Designing a nanobody against the anti-sigma F factor antagonist

The target was the anti-sigma F factor antagonist from Eubacteriales.

Target sequence: MDIATKTVNRNLIVNITGDIDHHSSDEIRNKIDKDIKRNNIKNIIFDFSNVSFMDSSGIGVIIGRYKLVEKQGGQVIACCIDGNIKRIFDVSGLSSILKTYKSCALALEALGGK

Starting nanobody, numbered sequentially along the chain: QVQLVESGGALVQPGGSLRLSCAASGFEDSRPLYRWYRQAPGKEREWVAGMITFIGKISYEDSVKGRFTISRDDARNTVYLQMNSLKPEDTAVYYCNVIDDGSYWGQGTQVTVSS

Co-folded model of the target and the binder:
């Protein structure tokens, strides 16, 4: 599992390659929380294009960050959701919580126009 | 530390009802996701019902809609699954899953539906 982040204004784009599960969730959580503080982040965009699998630990990471930025008036957005990840989003209820976009460029455009 | 204890599993006849409980302790900031899963012998664990407390959203797997109801008692930190019109295909071990920042599972409670 690899994690890369990019800051665009107050938006943190999180690109995860591999599985978001019990083994990787602590590293992902720690990286994101550190970057939120360092860059005064308002919104988070999770890029799922290279995510192969996500379990309940991964859902917890997303929900925890949703609650964190929501308290500050921000939102969590998901992009590049397809295949098995889309099913996980639908079953977990993440589709009801998070706005989704086909690409991170579209997600950034949506945040910039608001 | 977080602990989850399921209870209420039993042997019932087809058409019968059961109420499962999941008692949660050790949560400090309790706006979690509550989920029920089940696992029949030789099968993968499958999602049954979910409750997203902070947006008030409840959802069910298609085969249980109208028969199962998820609910919560905030004062007791307990989530329930009311199961009505039970069928033999509902036979499984039922698991409570609670998600806040972490993910937590109970040990399961056996439900058996047979004539």
């Amino acid at each position: 599992m690899d994690i890369a982040t990019k800051t665009v204004n107050r938006n943190l784009i999180v690109n995860i390659t591999g599985d978001i599960d019990h083994h990787s969730s602590d590293e992902i959580r720690n990286k994101i929380d550190k970057d939120i503080k360092r860059n005064n982040i308002k919104n988070i965009i999770f890029d799922f294009s290279n995510v192969s699998f996500m379990d309940s630990s991964g859902i917890g990471v997303i929900i925890g960050r949703y609650k964190l930025v929501e308290k500050q008036g921000g939102q969590v957005i998901a992009c590049c959701i397809d295949g098995n990840i889309k099913r996980i989003f639908d079953v977990s209820g993440l589709s009801s919580i998070l706005k989704t976009y086909k690409s991170c460029a579209l997600a950034l455009e949506a945040l910039g126009g608001k | 530390q977080v602990q989850l204890v399921e209870s209420g599993g039993a042997l019932v006849q087809p058409g019968g009802s059961l109420r499962l409980s999941c008692a949660a302790s050790g949560f400090e900031d309790s706006r979690p996701l509550y989920r029920w899963y089940r696992q029949a012998p030789g099968k993968e664990r499958e999602w049954v019902a979910g409750m997203i407390t902070f947006i008030g959203k409840i959802s069910y797997e298609d085969s249980v809609k109208g028969r199962f109801t998820i609910s919560r008692d905030d004062a007791r930190n307990t989530v329930y699954l009311q199961m009505n019109s039970l069928k033999p295909e509902d036979t499984a071990v039922y698991y409570c899953n609670v998600i806040d920042d972490g993910s937590y599972w109970g040990q399961g409670t056996q439900v058996t539906v047979s004539s």

All structures here came from modelling, and all effects on binding were predicted from those models rather than measured.

The first round tried S103D in the nanobody's CDR3 and gave a poorer predicted binder. Ser103 had rested against the target's Ser56 and hydrogen-bonded to it, while aspartate did the same with both Ser56 and Ser57. The added contact may not have repaid the cost of stripping water from a charged group.

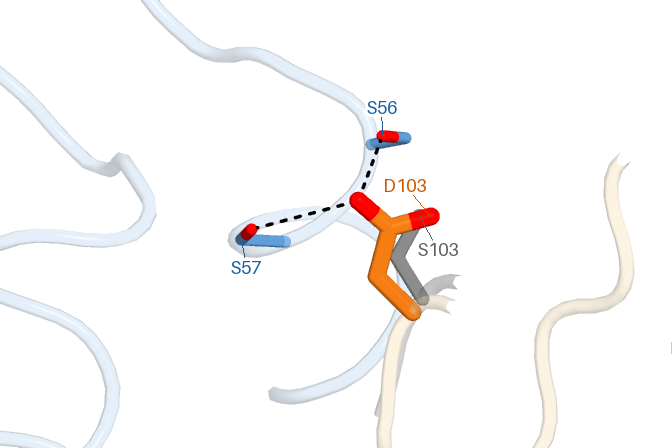
S103D beside target Ser56 and Ser57, with the old side chain in gray, the new one in orange and target residues in blue. Here and below, any dashes link polar atoms that lie close in one sampled model; the text follows the consensus of the predictions, so the two can differ.

S103G, at the same position, made an about equally good predicted binder. Glycine gave up the hydrogen bond and only grazed target Ser56 and Ser57, which suggests that the serine's bond contributed little. The starting design remained the current lead.

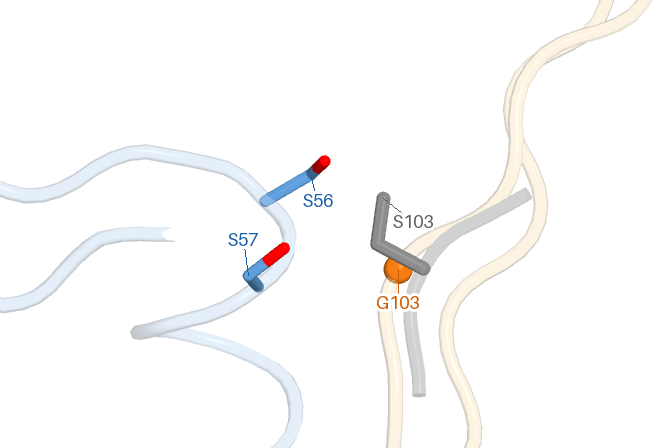
S103G with target Ser56 and Ser57.

With R35D in CDR1, the nanobody became a far poorer predicted binder. Arg35 had made only glancing contact with target Ser56, Ile59, Val91 and Ser92, yet the variant could not be placed reliably on the target. Those contacts do not explain the loss, though reversing the charge may have disturbed the nanobody's binding face.

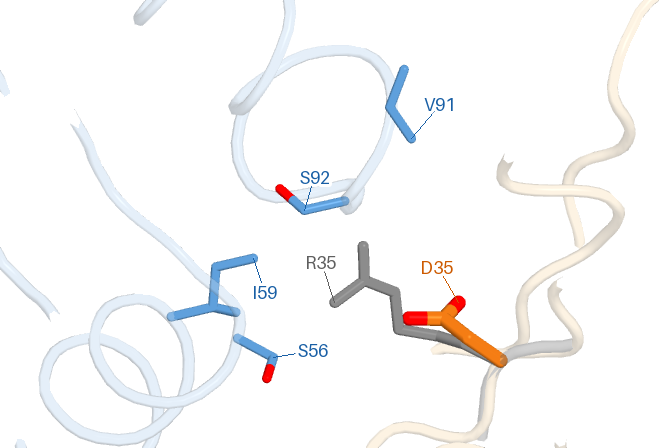
R35D laid onto the earlier design's pose, with target Ser56, Ile59, Val91 and Ser92.

The CDR2 swap F54W produced a better predicted binder and became the current lead. Phe54 had lain against target Tyr66, Lys67 and Ile97. Tryptophan kept these and reached Ile63 too, although the nanobody's Ile55 eased away from target Ser96. The larger ring probably covered more of this largely nonpolar patch.

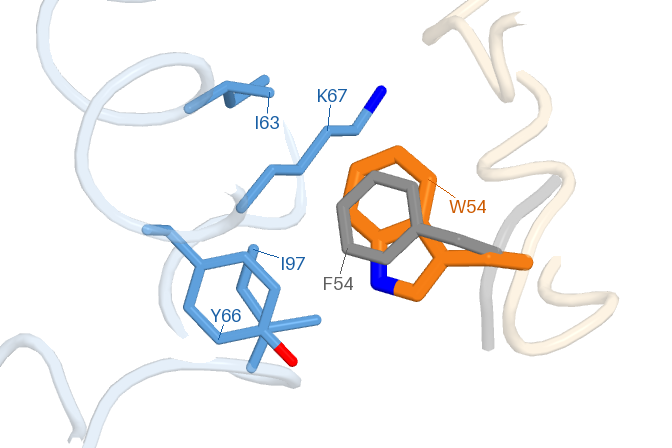
F54W among target Ile63, Tyr66, Lys67 and Ile97.

S103D was then tried with Trp54 in place, and the result was a far poorer predicted binder. Aspartate kept the serine's hydrogen bond to target Ser56 and also pressed against Ser57, this time without bonding to it. Since glycine had been tolerated, the likely trouble was the added charge or bulk.

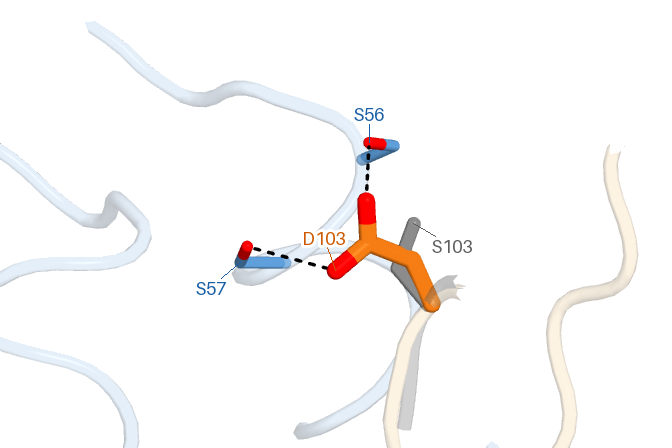
S103D in the Trp54 design, with target Ser56 and Ser57.

Next came I55N in CDR2, a poorer predicted binder than the current lead. Isoleucine and asparagine both just brushed target Ser96 and Ile97, so the contacts gave no clear reason. A nonpolar side chain may simply sit better beside the nanobody's Trp54 and the target's Ile97.

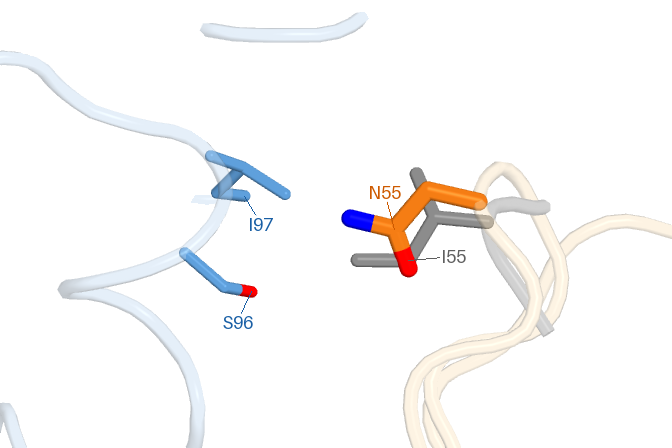
I55N near target Ser96 and Ile97.

W54T made the nanobody a far poorer predicted binder. Where tryptophan had spanned target Ile63, Tyr66, Lys67 and Ile97, threonine scarcely reached Ile97, and the nanobody's Ile55 settling back onto target Ser96 did not compensate. The order of tryptophan, then phenylalanine, then threonine suggests that this site rewards a broad aromatic surface.

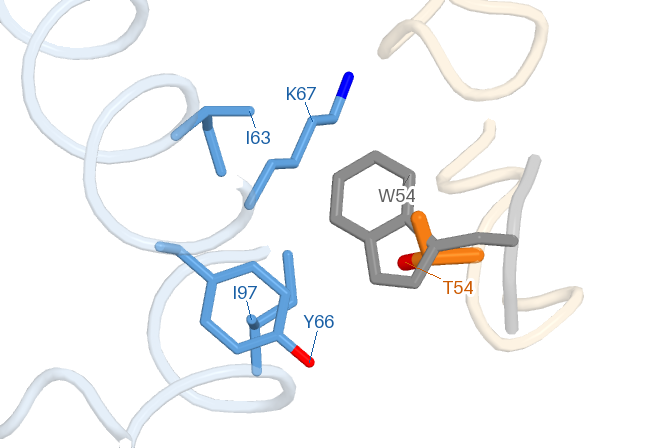
W54T with target Ile63, Tyr66, Lys67 and Ile97.

In CDR3, D101H yielded a far poorer predicted binder. Asp101 had formed salt bridges with target Arg29 and Arg65, hydrogen-bonded to Arg29 through its backbone, and nestled against Arg29 and Gly64. With histidine, the modelling found no trustworthy arrangement of the complex. A bulkier ring with no side-chain oxygen plausibly fitted badly beside the arginines.

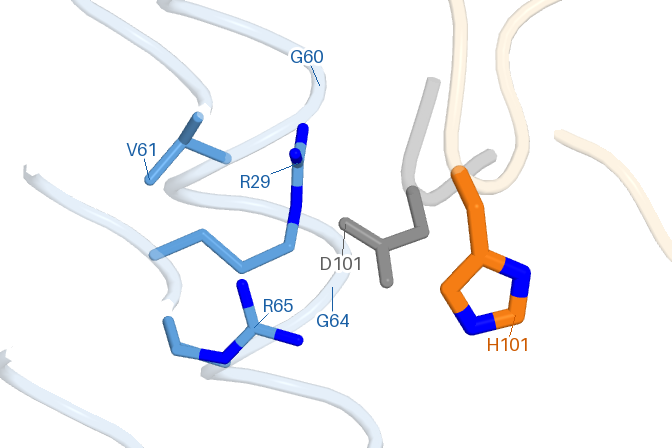
D101H with target Arg29, Gly60, Val61, Gly64 and Arg65.

The CDR1 swap R31F led to a far poorer predicted binder. In the current lead, Arg31 had hydrogen-bonded through its backbone to target Lys67. Phenylalanine leaned on that lysine without the bond, and the nanobody's Trp54 lost its own contact with it. An aromatic ring seemed a weak substitute in this charged region, near target Glu70.

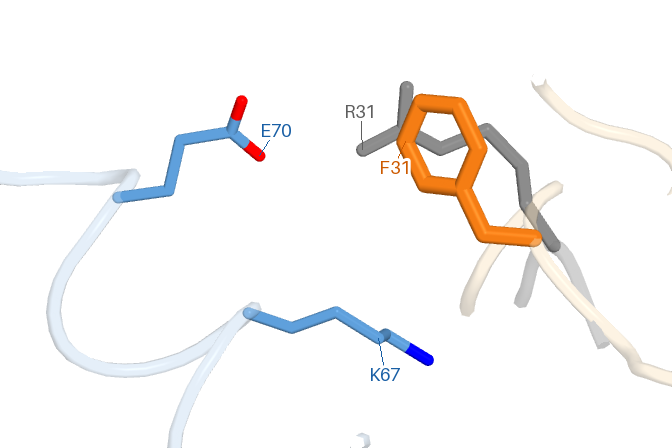
R31F beside target Lys67 and Glu70.

G102Y in CDR3 gave a better predicted binder, which took over as the current lead. Gly102 had only skimmed target Arg29 and Gly60, whereas tyrosine lay against Arg29. Aromatic rings pair well with arginine's flat, positively charged end, and such a pairing may account for the gain.

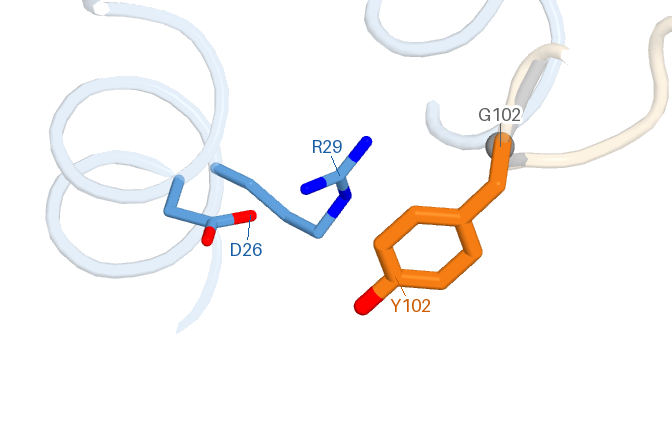
G102Y with target Asp26 and Arg29.

After D101N, the nanobody was neither a better nor a poorer predicted binder, and Asp101 stayed. Asparagine replaced the salt bridges to target Arg29 and Arg65 with hydrogen bonds, while keeping the backbone bond to Arg29 and the contact with Gly64. Set beside histidine, this suggests that compact size and an oxygen to accept hydrogen bonds mattered more than charge.

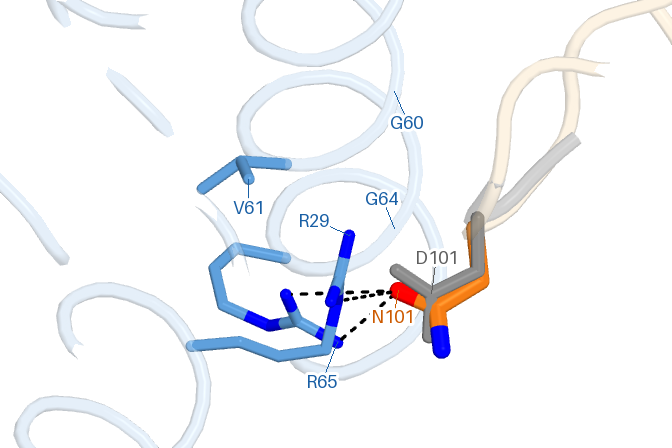
D101N with target Arg29, Gly60, Val61, Gly64 and Arg65.

Swapping in K57F, in CDR2, made a better predicted binder and a new current lead. Lys57 had touched and hydrogen-bonded to target Ser96, but phenylalanine lay across Val91, Ser92 and Gly93, where small side chains probably left room for a flat ring. Other nanobody residues shifted too. Arg31 formed a salt bridge with target Glu70, Ser59 hydrogen-bonded to the backbone of target Val91, and Trp54 drew away from target Ile63 and Lys67. The gain may therefore have come partly from a resettled interface.

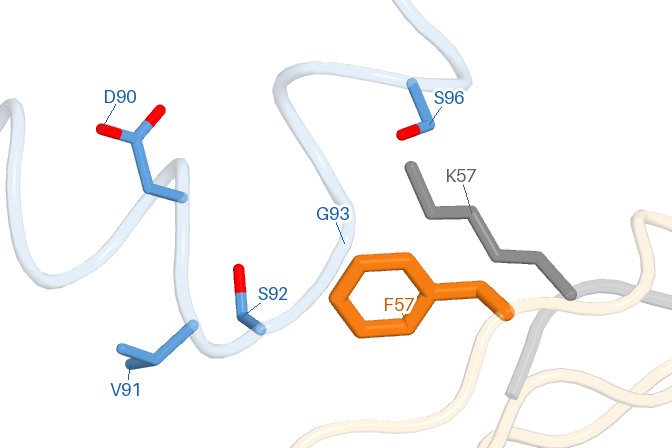
K57F with target Asp90, Val91, Ser92, Gly93 and Ser96.

N97I, at the base of CDR3, resulted in a poorer predicted binder. The nanobody's Asn97 had lightly touched target Ser56, and isoleucine made no lasting contact with the target. So faint a contact hardly explains the drop, and the asparagine may instead have helped to support the loop.

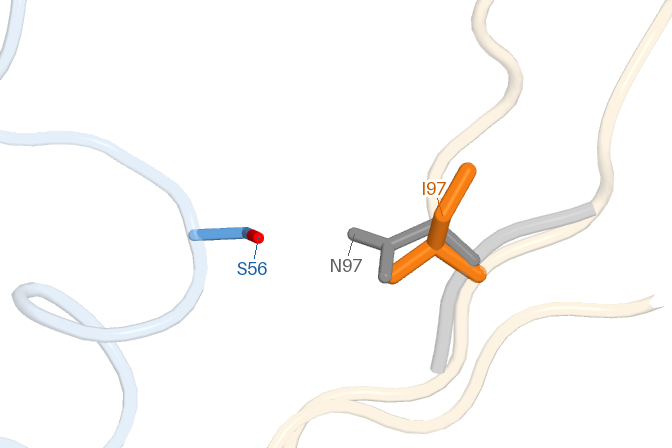
N97I near target Ser56.

Back in CDR1, R31P was a poorer predicted binder. Proline lost both the backbone hydrogen bond to target Lys67 and the salt bridge to Glu70, with nothing steady in their place, though the nanobody's Trp54 regained contact with Lys67. Phenylalanine had also lost the backbone bond, so arginine's polar contacts, or the loop shape that allowed them, appeared to matter.

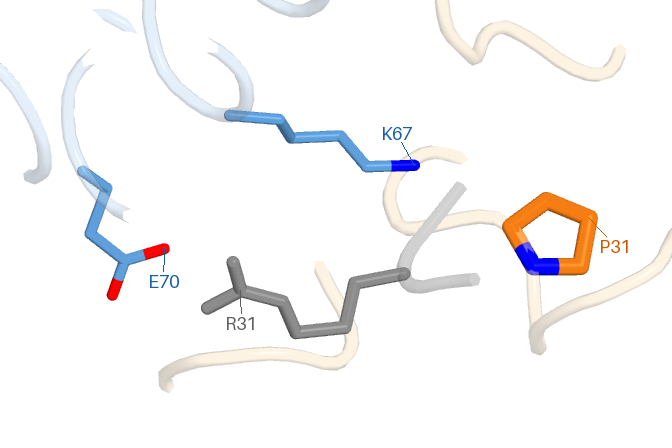
R31P with target Lys67 and Glu70.

The CDR3 swap D100S left the nanobody about as good a predicted binder as before and was not kept. Aspartate and serine each only grazed target Gly60, Ile63, Gly64 and Lys67. Despite the nearby lysine, the negative charge seemed to add little.

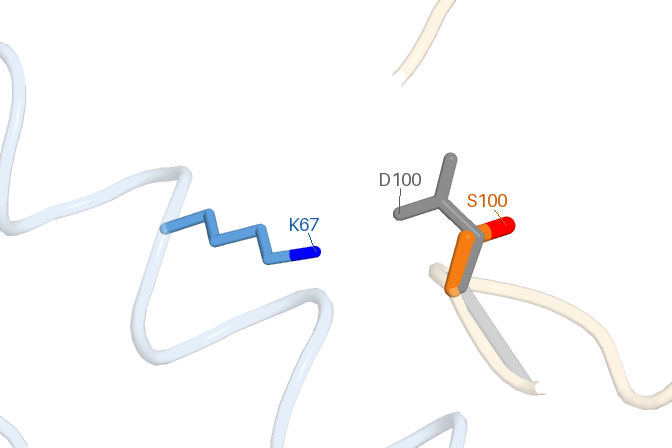
D100S near target Lys67.

S59K in CDR2 gave a comparable predicted binder, so the current lead kept Ser59. Lysine traded the serine's hydrogen bond to the backbone of target Val91 for side-by-side contact with that residue, while the nanobody's Phe57 lost its hold on it. The gains and losses may have roughly cancelled.

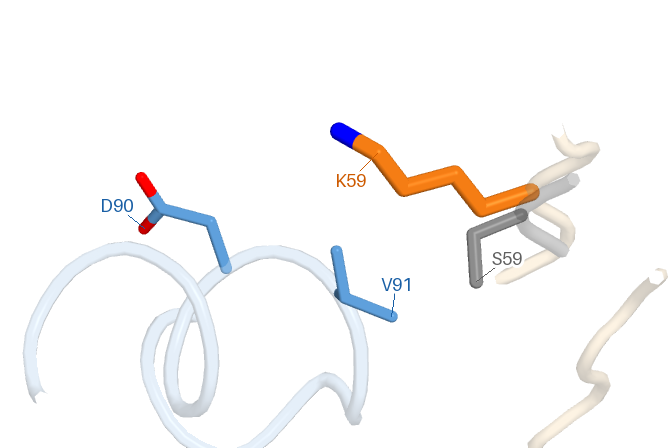
S59K with target Asp90 and Val91.

With N97Y in CDR3, the design was a far poorer predicted binder. Unlike the asparagine, tyrosine sat firmly against target Ser56 and hydrogen-bonded to it, but the nanobody's Ser103 lost the same interactions. Glycine at 103 had shown these to be dispensable, so crowding or distortion of the loop is a likelier cause. Like isoleucine, tyrosine may have been the wrong shape for the loop's base.

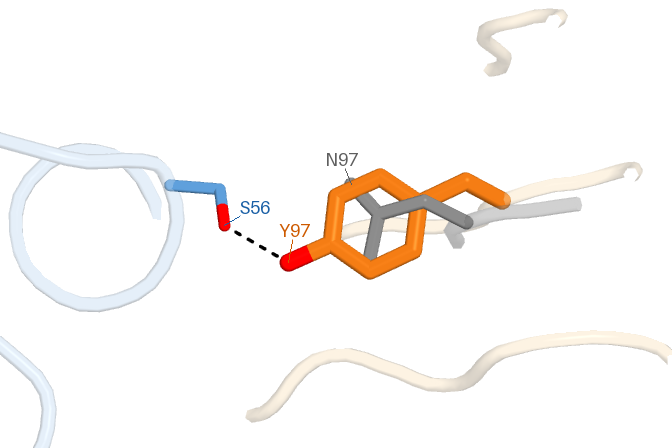
N97Y beside target Ser56.

F57N in CDR2 produced a far poorer predicted binder. Asparagine left the phenylalanine's place over target Val91, Ser92 and Gly93 and hydrogen-bonded to Ser96, as lysine once had. The nanobody's Trp54 returned to target Ile63 and Lys67, but this did not rescue the design. Ring coverage here appeared to be worth more than a bond to Ser96.

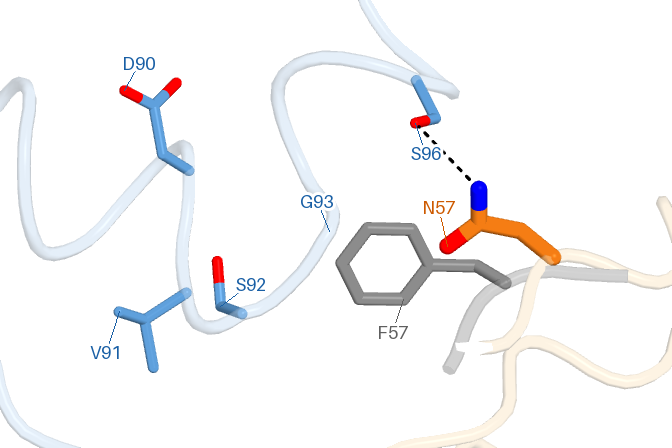
F57N with target Asp90, Val91, Ser92, Gly93 and Ser96.

The best design overall carried F54W, K57F and G102Y. It was a far better predicted binder than the starting nanobody, and its interface was modelled with confidence.

Final sequence: QVQLVESGGALVQPGGSLRLSCAASGFEDSRPLYRWYRQAPGKEREWVAGMITWIGFISYEDSVKGRFTISRDDARNTVYLQMNSLKPEDTAVYYCNVIDDYSYWGQGTQVTVSS

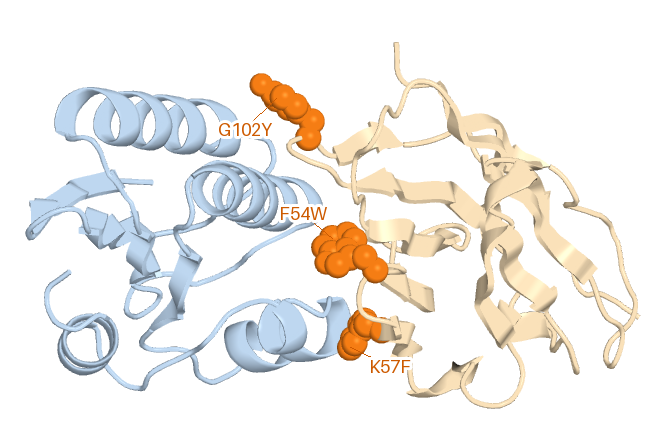
The whole final complex, with the target in pale blue, the nanobody in pale orange and the side chains that differ from the start as orange spheres.

For this target, the predictions favor aromatic side chains at three nanobody positions: tryptophan at 54 against target Ile97, phenylalanine at 57 over target Val91, Ser92 and Gly93, and tyrosine at 102 against target Arg29. They also favor nonpolar Ile55 beside target Ser96 and Ile97. Other nonpolar contacts were present in both the starting and final designs but never tested: the nanobody's Leu33, Trp47, Ile52 and Ile99 met target Ile63, Val91, Ile97 and Ile59, respectively.

Among the polar positions, the predictions favor a compact aspartate or asparagine at nanobody position 101, facing target Arg29 and Arg65, and arginine at 31, facing target Lys67 and Glu70. Arg35 and Asn97 of the nanobody seem worth keeping despite their faint contacts. There was some freedom at nanobody positions 59, 100 and 103, which accepted lysine, serine and glycine, respectively.

The predictions argue against small polar residues at nanobody positions 54, 55 and 57, aspartate at 35 or 103, histidine at 101, phenylalanine or proline at 31, and isoleucine or tyrosine at 97. New hydrogen bonds to the target's serines never improved predicted binding, whereas every gain came from placing an aromatic ring where the target had surface to receive it.